# Stepwise substitutions in an antibody Fv against a UPF0033 domain-containing protein

The target was a bacterial UPF0033 domain-containing protein: MSDITPDLELDLRGLLCPMPMVKVSQNISSVPVGGVIRAIATDAGAMADIPAWAKSTGNELLQAEQVDSEYVFLVKRVK

The starting Fv, with heavy and light chains each numbered sequentially, was: VH: DVQLQESGPSLVKPSQTLSLTCSVTGDSSSSDFWSWIRKFPGNRLEYMGFVLASGTKHYNPSLKSRISITRDTSKNQYYLDLNSVTTEDTATYYCANDGPDYWGQGTLVTVSA VL: DIVLTQSPATLSVTPGNSVSLSCRASQSVRDFLHWYQQKSHESPRLLIKYASQRVSGIPSRFSGSGSGTDFTLSINSVETEDFGMYFCQQTLELPFTFGGGTKLEIK

Predicted starting complex, target first:
Amino acid sequence: MSDITPDLELDLRGLLCPMPMVKVSQNISSVPVGGVIRAIATDAGAMADIPAWAKSTGNELLQAEQVDSEYVFLVKRVK
Amino acid sequence: DVQLQESGPSLVKPSQTLSLTCSVTGDSSSSDFWSWIRKFPGNRLEYMGFVLASGTKHYNPSLKSRISITRDTSKNQYYLDLNSVTTEDTATYYCANDGPDYWGQGTLVTVSA
Amino acid sequence: DIVLTQSPATLSVTPGNSVSLSCRASQSVRDFLHWYQQKSHESPRLLIKYASQRVSGIPSRFSGSGSGTDFTLSINSVETEDFGMYFCQQTLELPFTFGGGTKLEIK
Repeated sequence: MSDITPDLELDLRGLLCPMPMVKVSQNISSVPVGGVIRAIATDAGAMADIPAWAKSTGNELLQAEQVDSEYVFLVKRVK
Repeated sequence: DVQLQESGPSLVKPSQTLSLTCSVTGDSSSSDFWSWIRKFPGNRLEYMGFVLASGTKHYNPSLKSRISITRDTSKNQYYLDLNSVTTEDTATYYCANDGPDYWGQGTLVTVSA
Repeated sequence: DIVLTQSPATLSVTPGNSVSLSCRASQSVRDFLHWYQQKSHESPRLLIKYASQRVSGIPSRFSGSGSGTDFTLSINSVETEDFGMYFCQQTLELPFTFGGGTKLEIK
């Protein structure tokens, strides 16, 4: 578990691919540079989509882990 | 902040392709989610579709066979192509960013013989 | 598609009075419901996101409430600059959809 306090939390449980990634994309500019989004999803596709999105956009994936049936992501806005 | 400006023809003939450009200025480095929305006479809004930097796209099924949204990252521009237009495609077209938080000024496109 | 039904279609109000605008969804959109204002010849302006989160720079007289299928935009003490169209939008399910709008006009 990370000690990072997110600037925005997104509850994306129940959303299916590609919606978890879409929601991170829609919201990344609403946190300040260096700010962190914490996202929680239940669709396993998010474990591929969100990391790939971070890489392709140059944002930093600080954490991606499975906790029980949930997938938790911390994404830092780089620019 | 991000500034968006639509450009393209204001008059298109039926059966032709409507092509619009969204030019993006300002701080767009964090923005990834780009969409097109149109407003018909009578104030009805329709979300047409979006494109992400990753190449992920979604088009409203009502337009699926006629619509294409593309981007040119080197020019910081996004494009709408709508094929085989009819008078029912007459609307004000907006490009938009994020959720959408930022909208362009809109451009009225009239489809008429 | 998720249908958003806004009521009333037109709302006439004297400046200084308060109003409530309704948006009803055909199925739950949770809190993925947003409110926009559009004045004549202007682009839509985002007022409220995620049902109740007022966007920075939006006057405190605007507030949103609701979840699931029933949502309300409230405007306390309407000012002359508030007249125009108001739209709700859902972003839970693709395609994203808008309500038909409520016209707020001077009585």

All structures and outcomes here were computed predictions, and none was tested experimentally.

Step 1. Variant heavy T56->F was predicted to bind about as well as the starting design, which remained the incumbent. In CDR-H2, threonine had rested against target M21, and the larger ring reached target P18 as well. Elsewhere, heavy S30 lost a backbone hydrogen bond to target K79, possibly offsetting the added nonpolar contact.

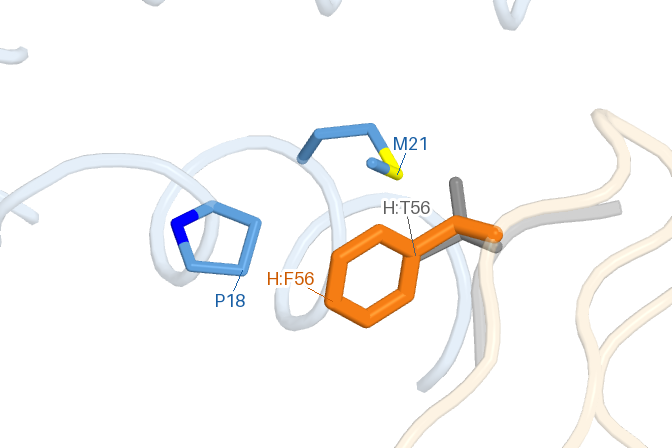
Heavy T56->F beside target P18 and M21, with the old side chain gray, the new one orange and target residues blue. Each close-up shows one of several predicted models, with close polar atoms joined by dashes; the text follows the consensus of the predictions, so the two can differ.

Step 2. With heavy S30->D installed, modelled binding was about the same, and the incumbent stayed. The CDR-H1 serine had touched target S29 and hydrogen-bonded to target R77 and K79. Aspartate only grazed K79, and heavy S29 stopped packing there too. These contacts apparently contributed little.

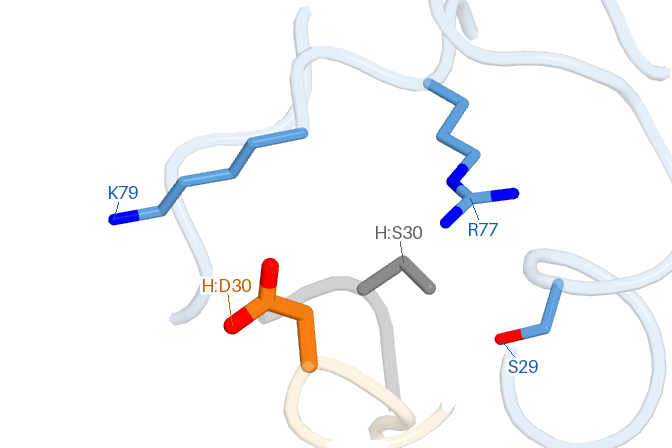
Heavy S30->D with target S29, R77 and K79.

Step 3. Against the incumbent, heavy F33->M, D98->E and G99->K together gave weaker predicted binding and were dropped. In CDR-H1, heavy F33 had covered target V22, S25 and Q26, whereas methionine kept only Q26. In CDR-H3, glutamate retained the hydrogen bond to target S29 and added one involving the backbone with target Q26, while lysine bonded to target S30. Heavy S30 lost target R77. The new polar contacts may not have repaid the lost packing, but the three effects could not be separated.

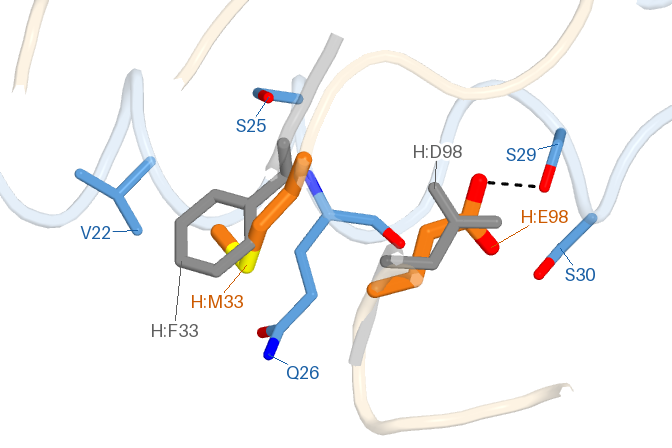
Heavy F33->M and D98->E with target V22, S25, Q26, S29 and S30.

Step 4. Heavy D32->R and F33->H with light K49->W amounted to a large loss in predicted binding, so the incumbent stood. Heavy D32 in CDR-H1 had hydrogen-bonded to target S25 and W53, and light K49 in the framework had skimmed target S30. The variant could not be placed reliably, leaving its contacts unknown. Reversing the charge at heavy 32 while making its neighbor more polar was one plausible cause.

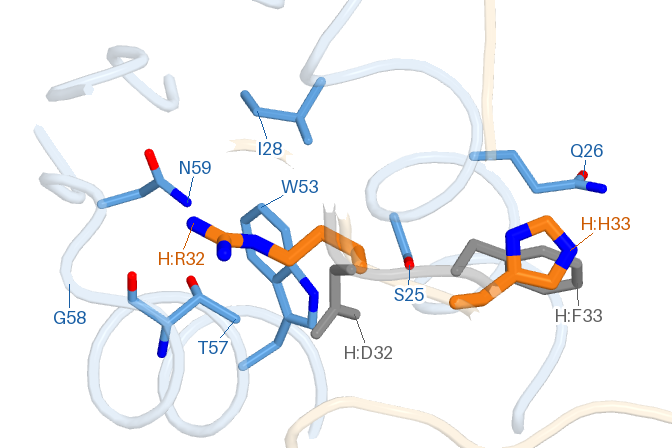
Heavy D32->R and F33->H, laid onto the earlier design's pose, with target S25, Q26, I28, W53 and T57.

Step 5. Heavy G99->N strengthened predicted binding and gave a new incumbent. Glycine had brushed target Q26, and asparagine made only marginal contact with target Q26 and N27. Light K49 gained a hydrogen bond to target S30, while heavy S30 lost some contact with target R77 and K79. These changes did not clearly explain the gain.

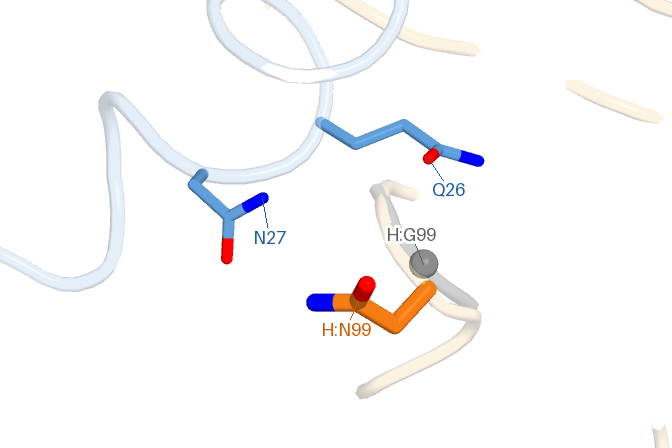
Heavy G99->N with target Q26 and N27.

Step 6. Variant heavy D98->E behaved as a poorer binder in the prediction and was set aside. Both acids hydrogen-bonded to target S29, but only aspartate also lay against target Q26. Since the charge was unchanged, the extra methylene probably fitted less well beside the target helix.

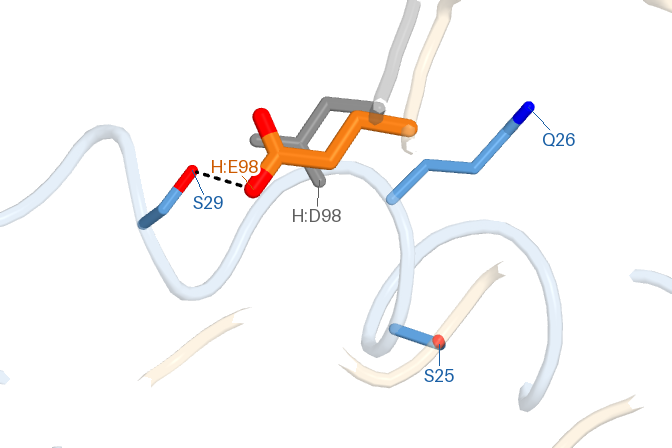
Heavy D98->E with target S25, Q26 and S29.

Step 7. With heavy S29->Y and light F96->V installed, computed binding was far weaker, and neither was kept. Heavy S29 had scarcely reached target K79, while light F96 in CDR-L3 had pressed against target M19. Neither replacement held a stable contact, and heavy F33 lost its packing on target S25. Aromatic rings pair well with methionine, making the missing ring the likelier cause, though it was not tested alone.

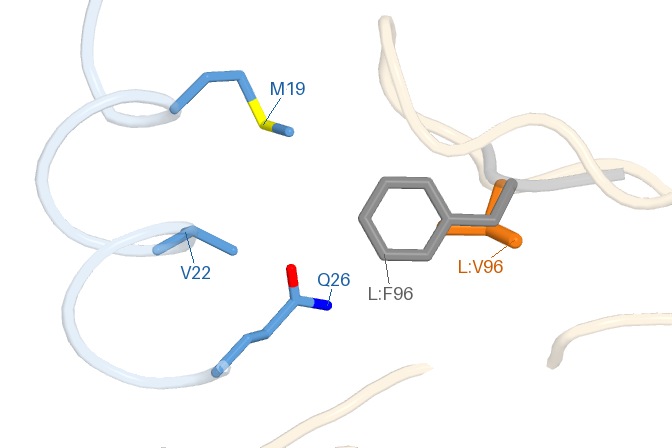
Light F96->V with target M19, V22 and Q26.

Step 8. Relative to the incumbent, light T91->D and L92->I improved predicted binding, and both were carried forward. In CDR-L3, threonine had hydrogen-bonded to target K23. Aspartate kept the backbone bond, formed a salt bridge with that lysine and added a hydrogen bond to target Q26. Isoleucine lay against target L15 as leucine had, and light L94 gained target P18. Charge pairing was an attractive explanation, although isoleucine could have contributed.

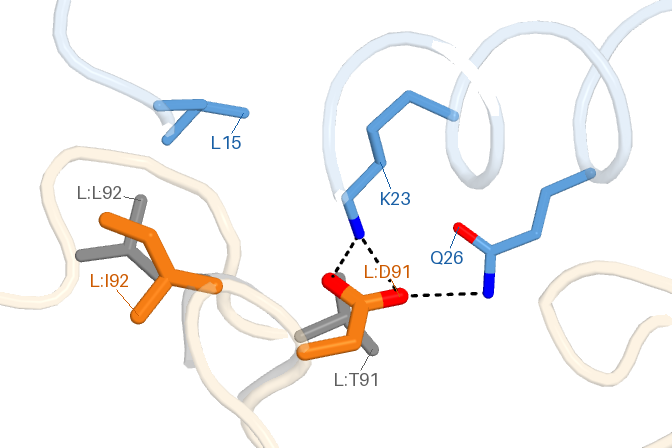
Light T91->D and L92->I with target L15, K23 and Q26.

Step 9. Heavy F33->D with light F32->V was a setback for modelled binding and was discarded. Aspartate hydrogen-bonded to target S25 but gave up target V22 and Q26, and neighboring heavy D32 lost its bonds to target S25 and W53. In CDR-L1, light F32 had covered target L15 and K23, whereas valine hardly reached K23. Removing either ring could have been costly.

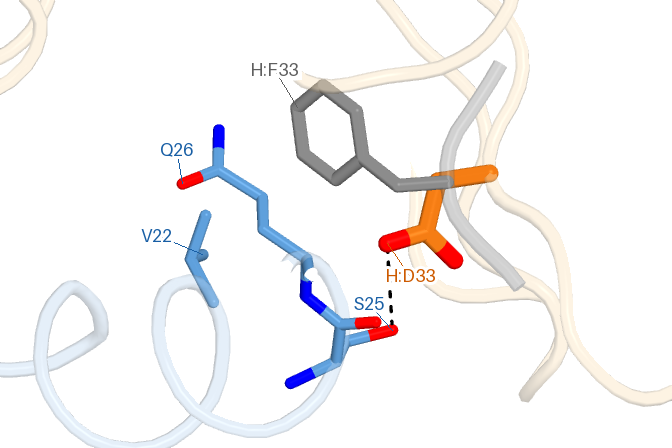
Heavy F33->D with target V22, S25 and Q26.

Step 10. Heavy F33->S weakened predicted binding, leaving the incumbent in place. Serine lost target V22 and only skimmed target S25 and Q26, while light D91 lost its bond to Q26. This single substitution suggested that heavy 33 needed nonpolar bulk to cover the helix surface.

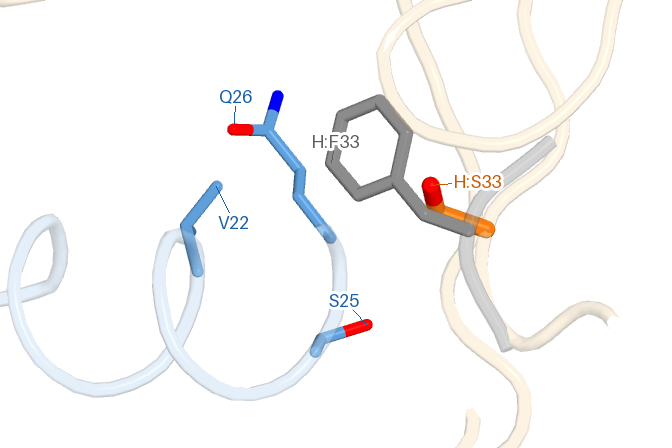
Heavy F33->S with target V22, S25 and Q26.

Step 11. The variant combining heavy F33->M, heavy T56->F and light R30->N was predicted to bind better and became the incumbent. Unlike in step 3, methionine held target V22 as well as Q26. Heavy F56 again spanned target P18 and M21, and heavy D32 gained target I28. In CDR-L1, asparagine surrendered arginine's salt bridge to target D11 and its bonds to the backbone of target D11 and R13, so these appeared dispensable. No single substitution could take the credit. Both heavy substitutions had appeared earlier without a gain, so their value may have depended on the surrounding sequence.

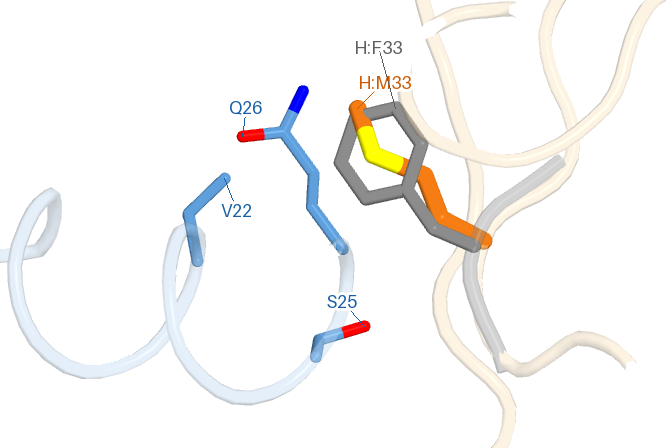
Heavy F33->M with target V22, S25 and Q26.

Step 12. With heavy S29->E installed, expected binding roughly matched that of the incumbent, which was retained. Serine had made no lasting contact, and glutamate only brushed target R77 and K79. Opposite charges meeting so loosely probably offered little.

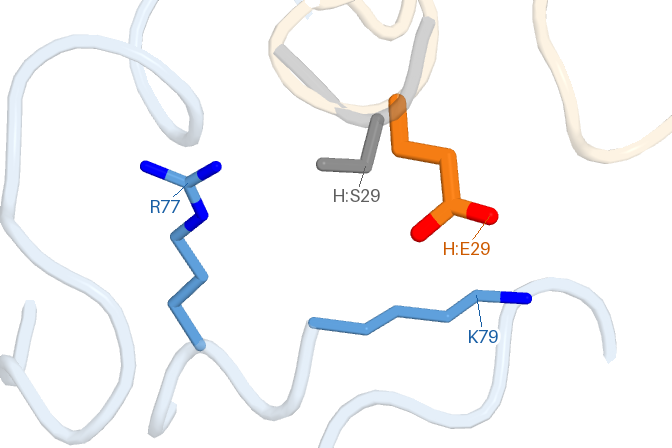
Heavy S29->E with target R77 and K79.

Step 13. Compared with the incumbent, heavy S54->H plus light D91->E lowered predicted binding and was rejected. In CDR-H2, histidine settled against target W53 and T57, which serine had only grazed. Glutamate kept the salt bridge to target K23 and reached target M19, but lost the backbone bond to K23 and the bond to target Q26. The binder shifted, and heavy D32 lost target W53. Either larger side chain might have displaced it.

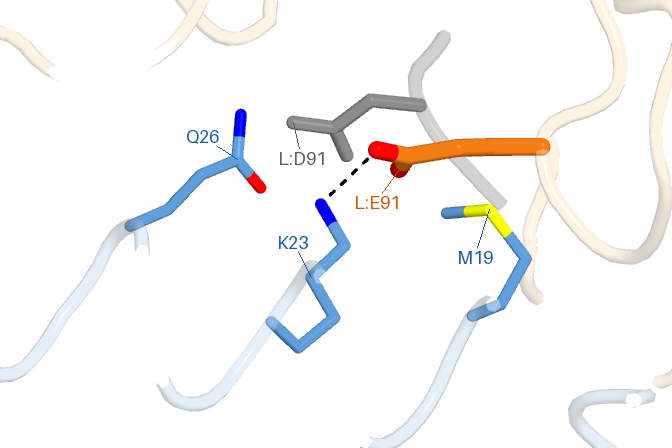
Light D91->E with target M19, K23 and Q26.

Step 14. Heavy S30->T with heavy L52->F counted as a loss for computed binding, and the incumbent held. Threonine sat closer to target S29 and R77, and the CDR-H2 phenylalanine added target V22 and W53 to leucine's M21 and S25. However, heavy F50 lost target V22, and heavy D32 lost packing on target S25 and I28. The ring may have gained its contacts by crowding its neighbors.

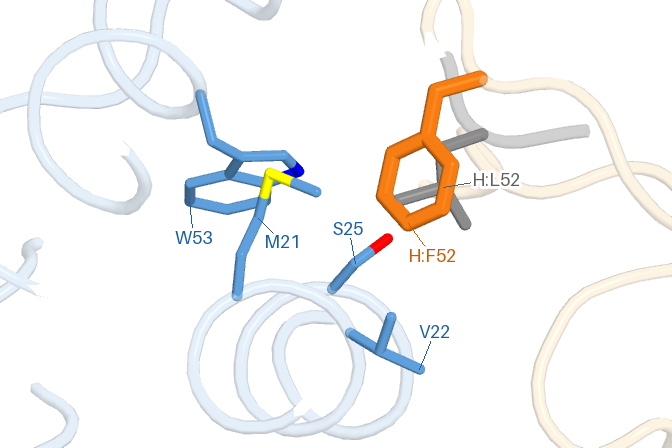
Heavy L52->F with target M21, V22, S25 and W53.

Step 15. Heavy D32->S and light D91->G sharply weakened predicted binding and were not adopted. Serine made just a backbone hydrogen bond to target S25, abandoning target I28 and W53. Glycine kept the backbone bond to target K23 but lost the salt bridge and the bond to target Q26. Backbone contacts apparently could not stand in for the two carboxylates, whose separate shares remained unknown.

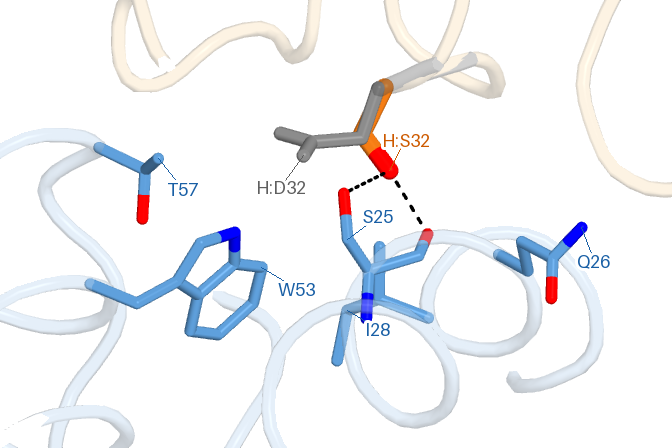
Heavy D32->S with target S25, Q26, I28, W53 and T57.

Step 16. The variant with heavy S31->T, light Y50->K and light L94->F was modelled as a weaker binder and was dropped. Threonine lost only a faint contact with target S29. In CDR-L2, lysine forfeited tyrosine's hydrogen bond to target N27. Light L94 had fitted against target P18 and M19, whereas phenylalanine merely brushed M19, perhaps because its rigid ring had the wrong shape. Either light substitution could explain the decline.

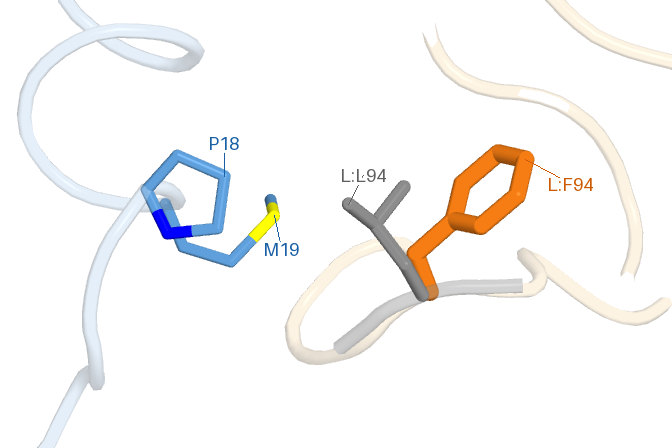
Light L94->F with target P18 and M19.

Step 17. With heavy D32->N, light F32->L and light F96->M installed, predicted binding fell steeply, and the incumbent remained. Asparagine touched target I28 but lacked aspartate's bonds to target S25 and W53, hinting that similar size was not enough. Leucine kept target L15 and K23 but lost target L12, and methionine only grazed target M19. Heavy D98 also lost target Q26 and S29, so the damage was widespread and could not be assigned to one substitution.

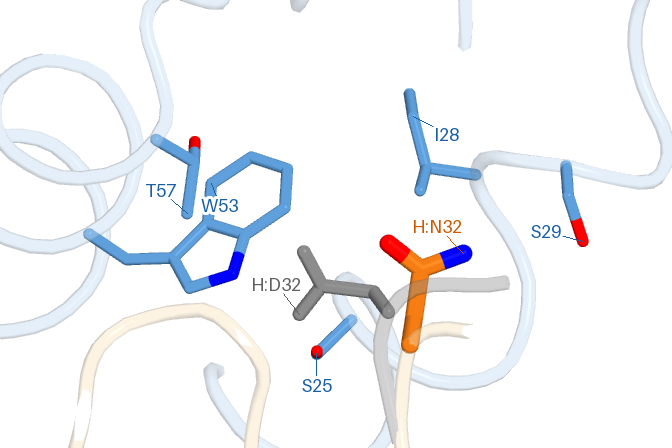
Heavy D32->N with target S25, I28, S29, W53 and T57.

The best design was the incumbent from step 11, predicted to bind far better than the start and with a confidently modelled interface. It carried heavy F33->M, T56->F and G99->N, and light R30->N, T91->D and L92->I.

Its sequence was: VH: DVQLQESGPSLVKPSQTLSLTCSVTGDSSSSDMWSWIRKFPGNRLEYMGFVLASGFKHYNPSLKSRISITRDTSKNQYYLDLNSVTTEDTATYYCANDNPDYWGQGTLVTVSA VL: DIVLTQSPATLSVTPGNSVSLSCRASQSVNDFLHWYQQKSHESPRLLIKYASQRVSGIPSRFSGSGSGTDFTLSINSVETEDFGMYFCQQDIELPFTFGGGTKLEIK

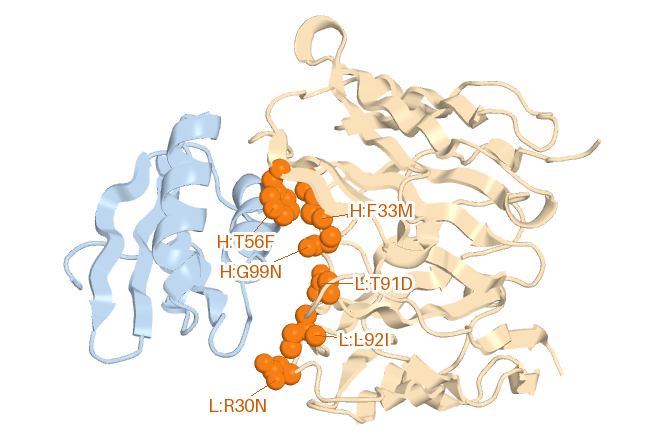
The whole final complex, with the target pale blue, the binder pale orange and side chains that differ from the start as orange spheres.

The predictions favored short acidic side chains along the target's helical face: heavy D32 at target S25 and W53, heavy D98 at target Q26 and S29, and light D91 at target K23 and Q26. Every variant replacing heavy D32 or light F96 fared far worse, although neither was changed alone. Asparagine was preferred to glycine at heavy 99, for unclear reasons.

Around these polar contacts, the predictions favored well-fitted nonpolar side chains: methionine or phenylalanine at heavy 33 and heavy F50 over target V22, heavy L52 and F56 at target M21, light F32 and I92 at target L15, and light L94 and F96 at target M19. They disfavored small polar residues at heavy 33, lengthening the aspartates to glutamate, and combinations that enlarged heavy 52 or light 94 or removed the rings at light 32, 50 or 96. Contacts with target D11, R77 and K79 appeared to offer little toward predicted affinity.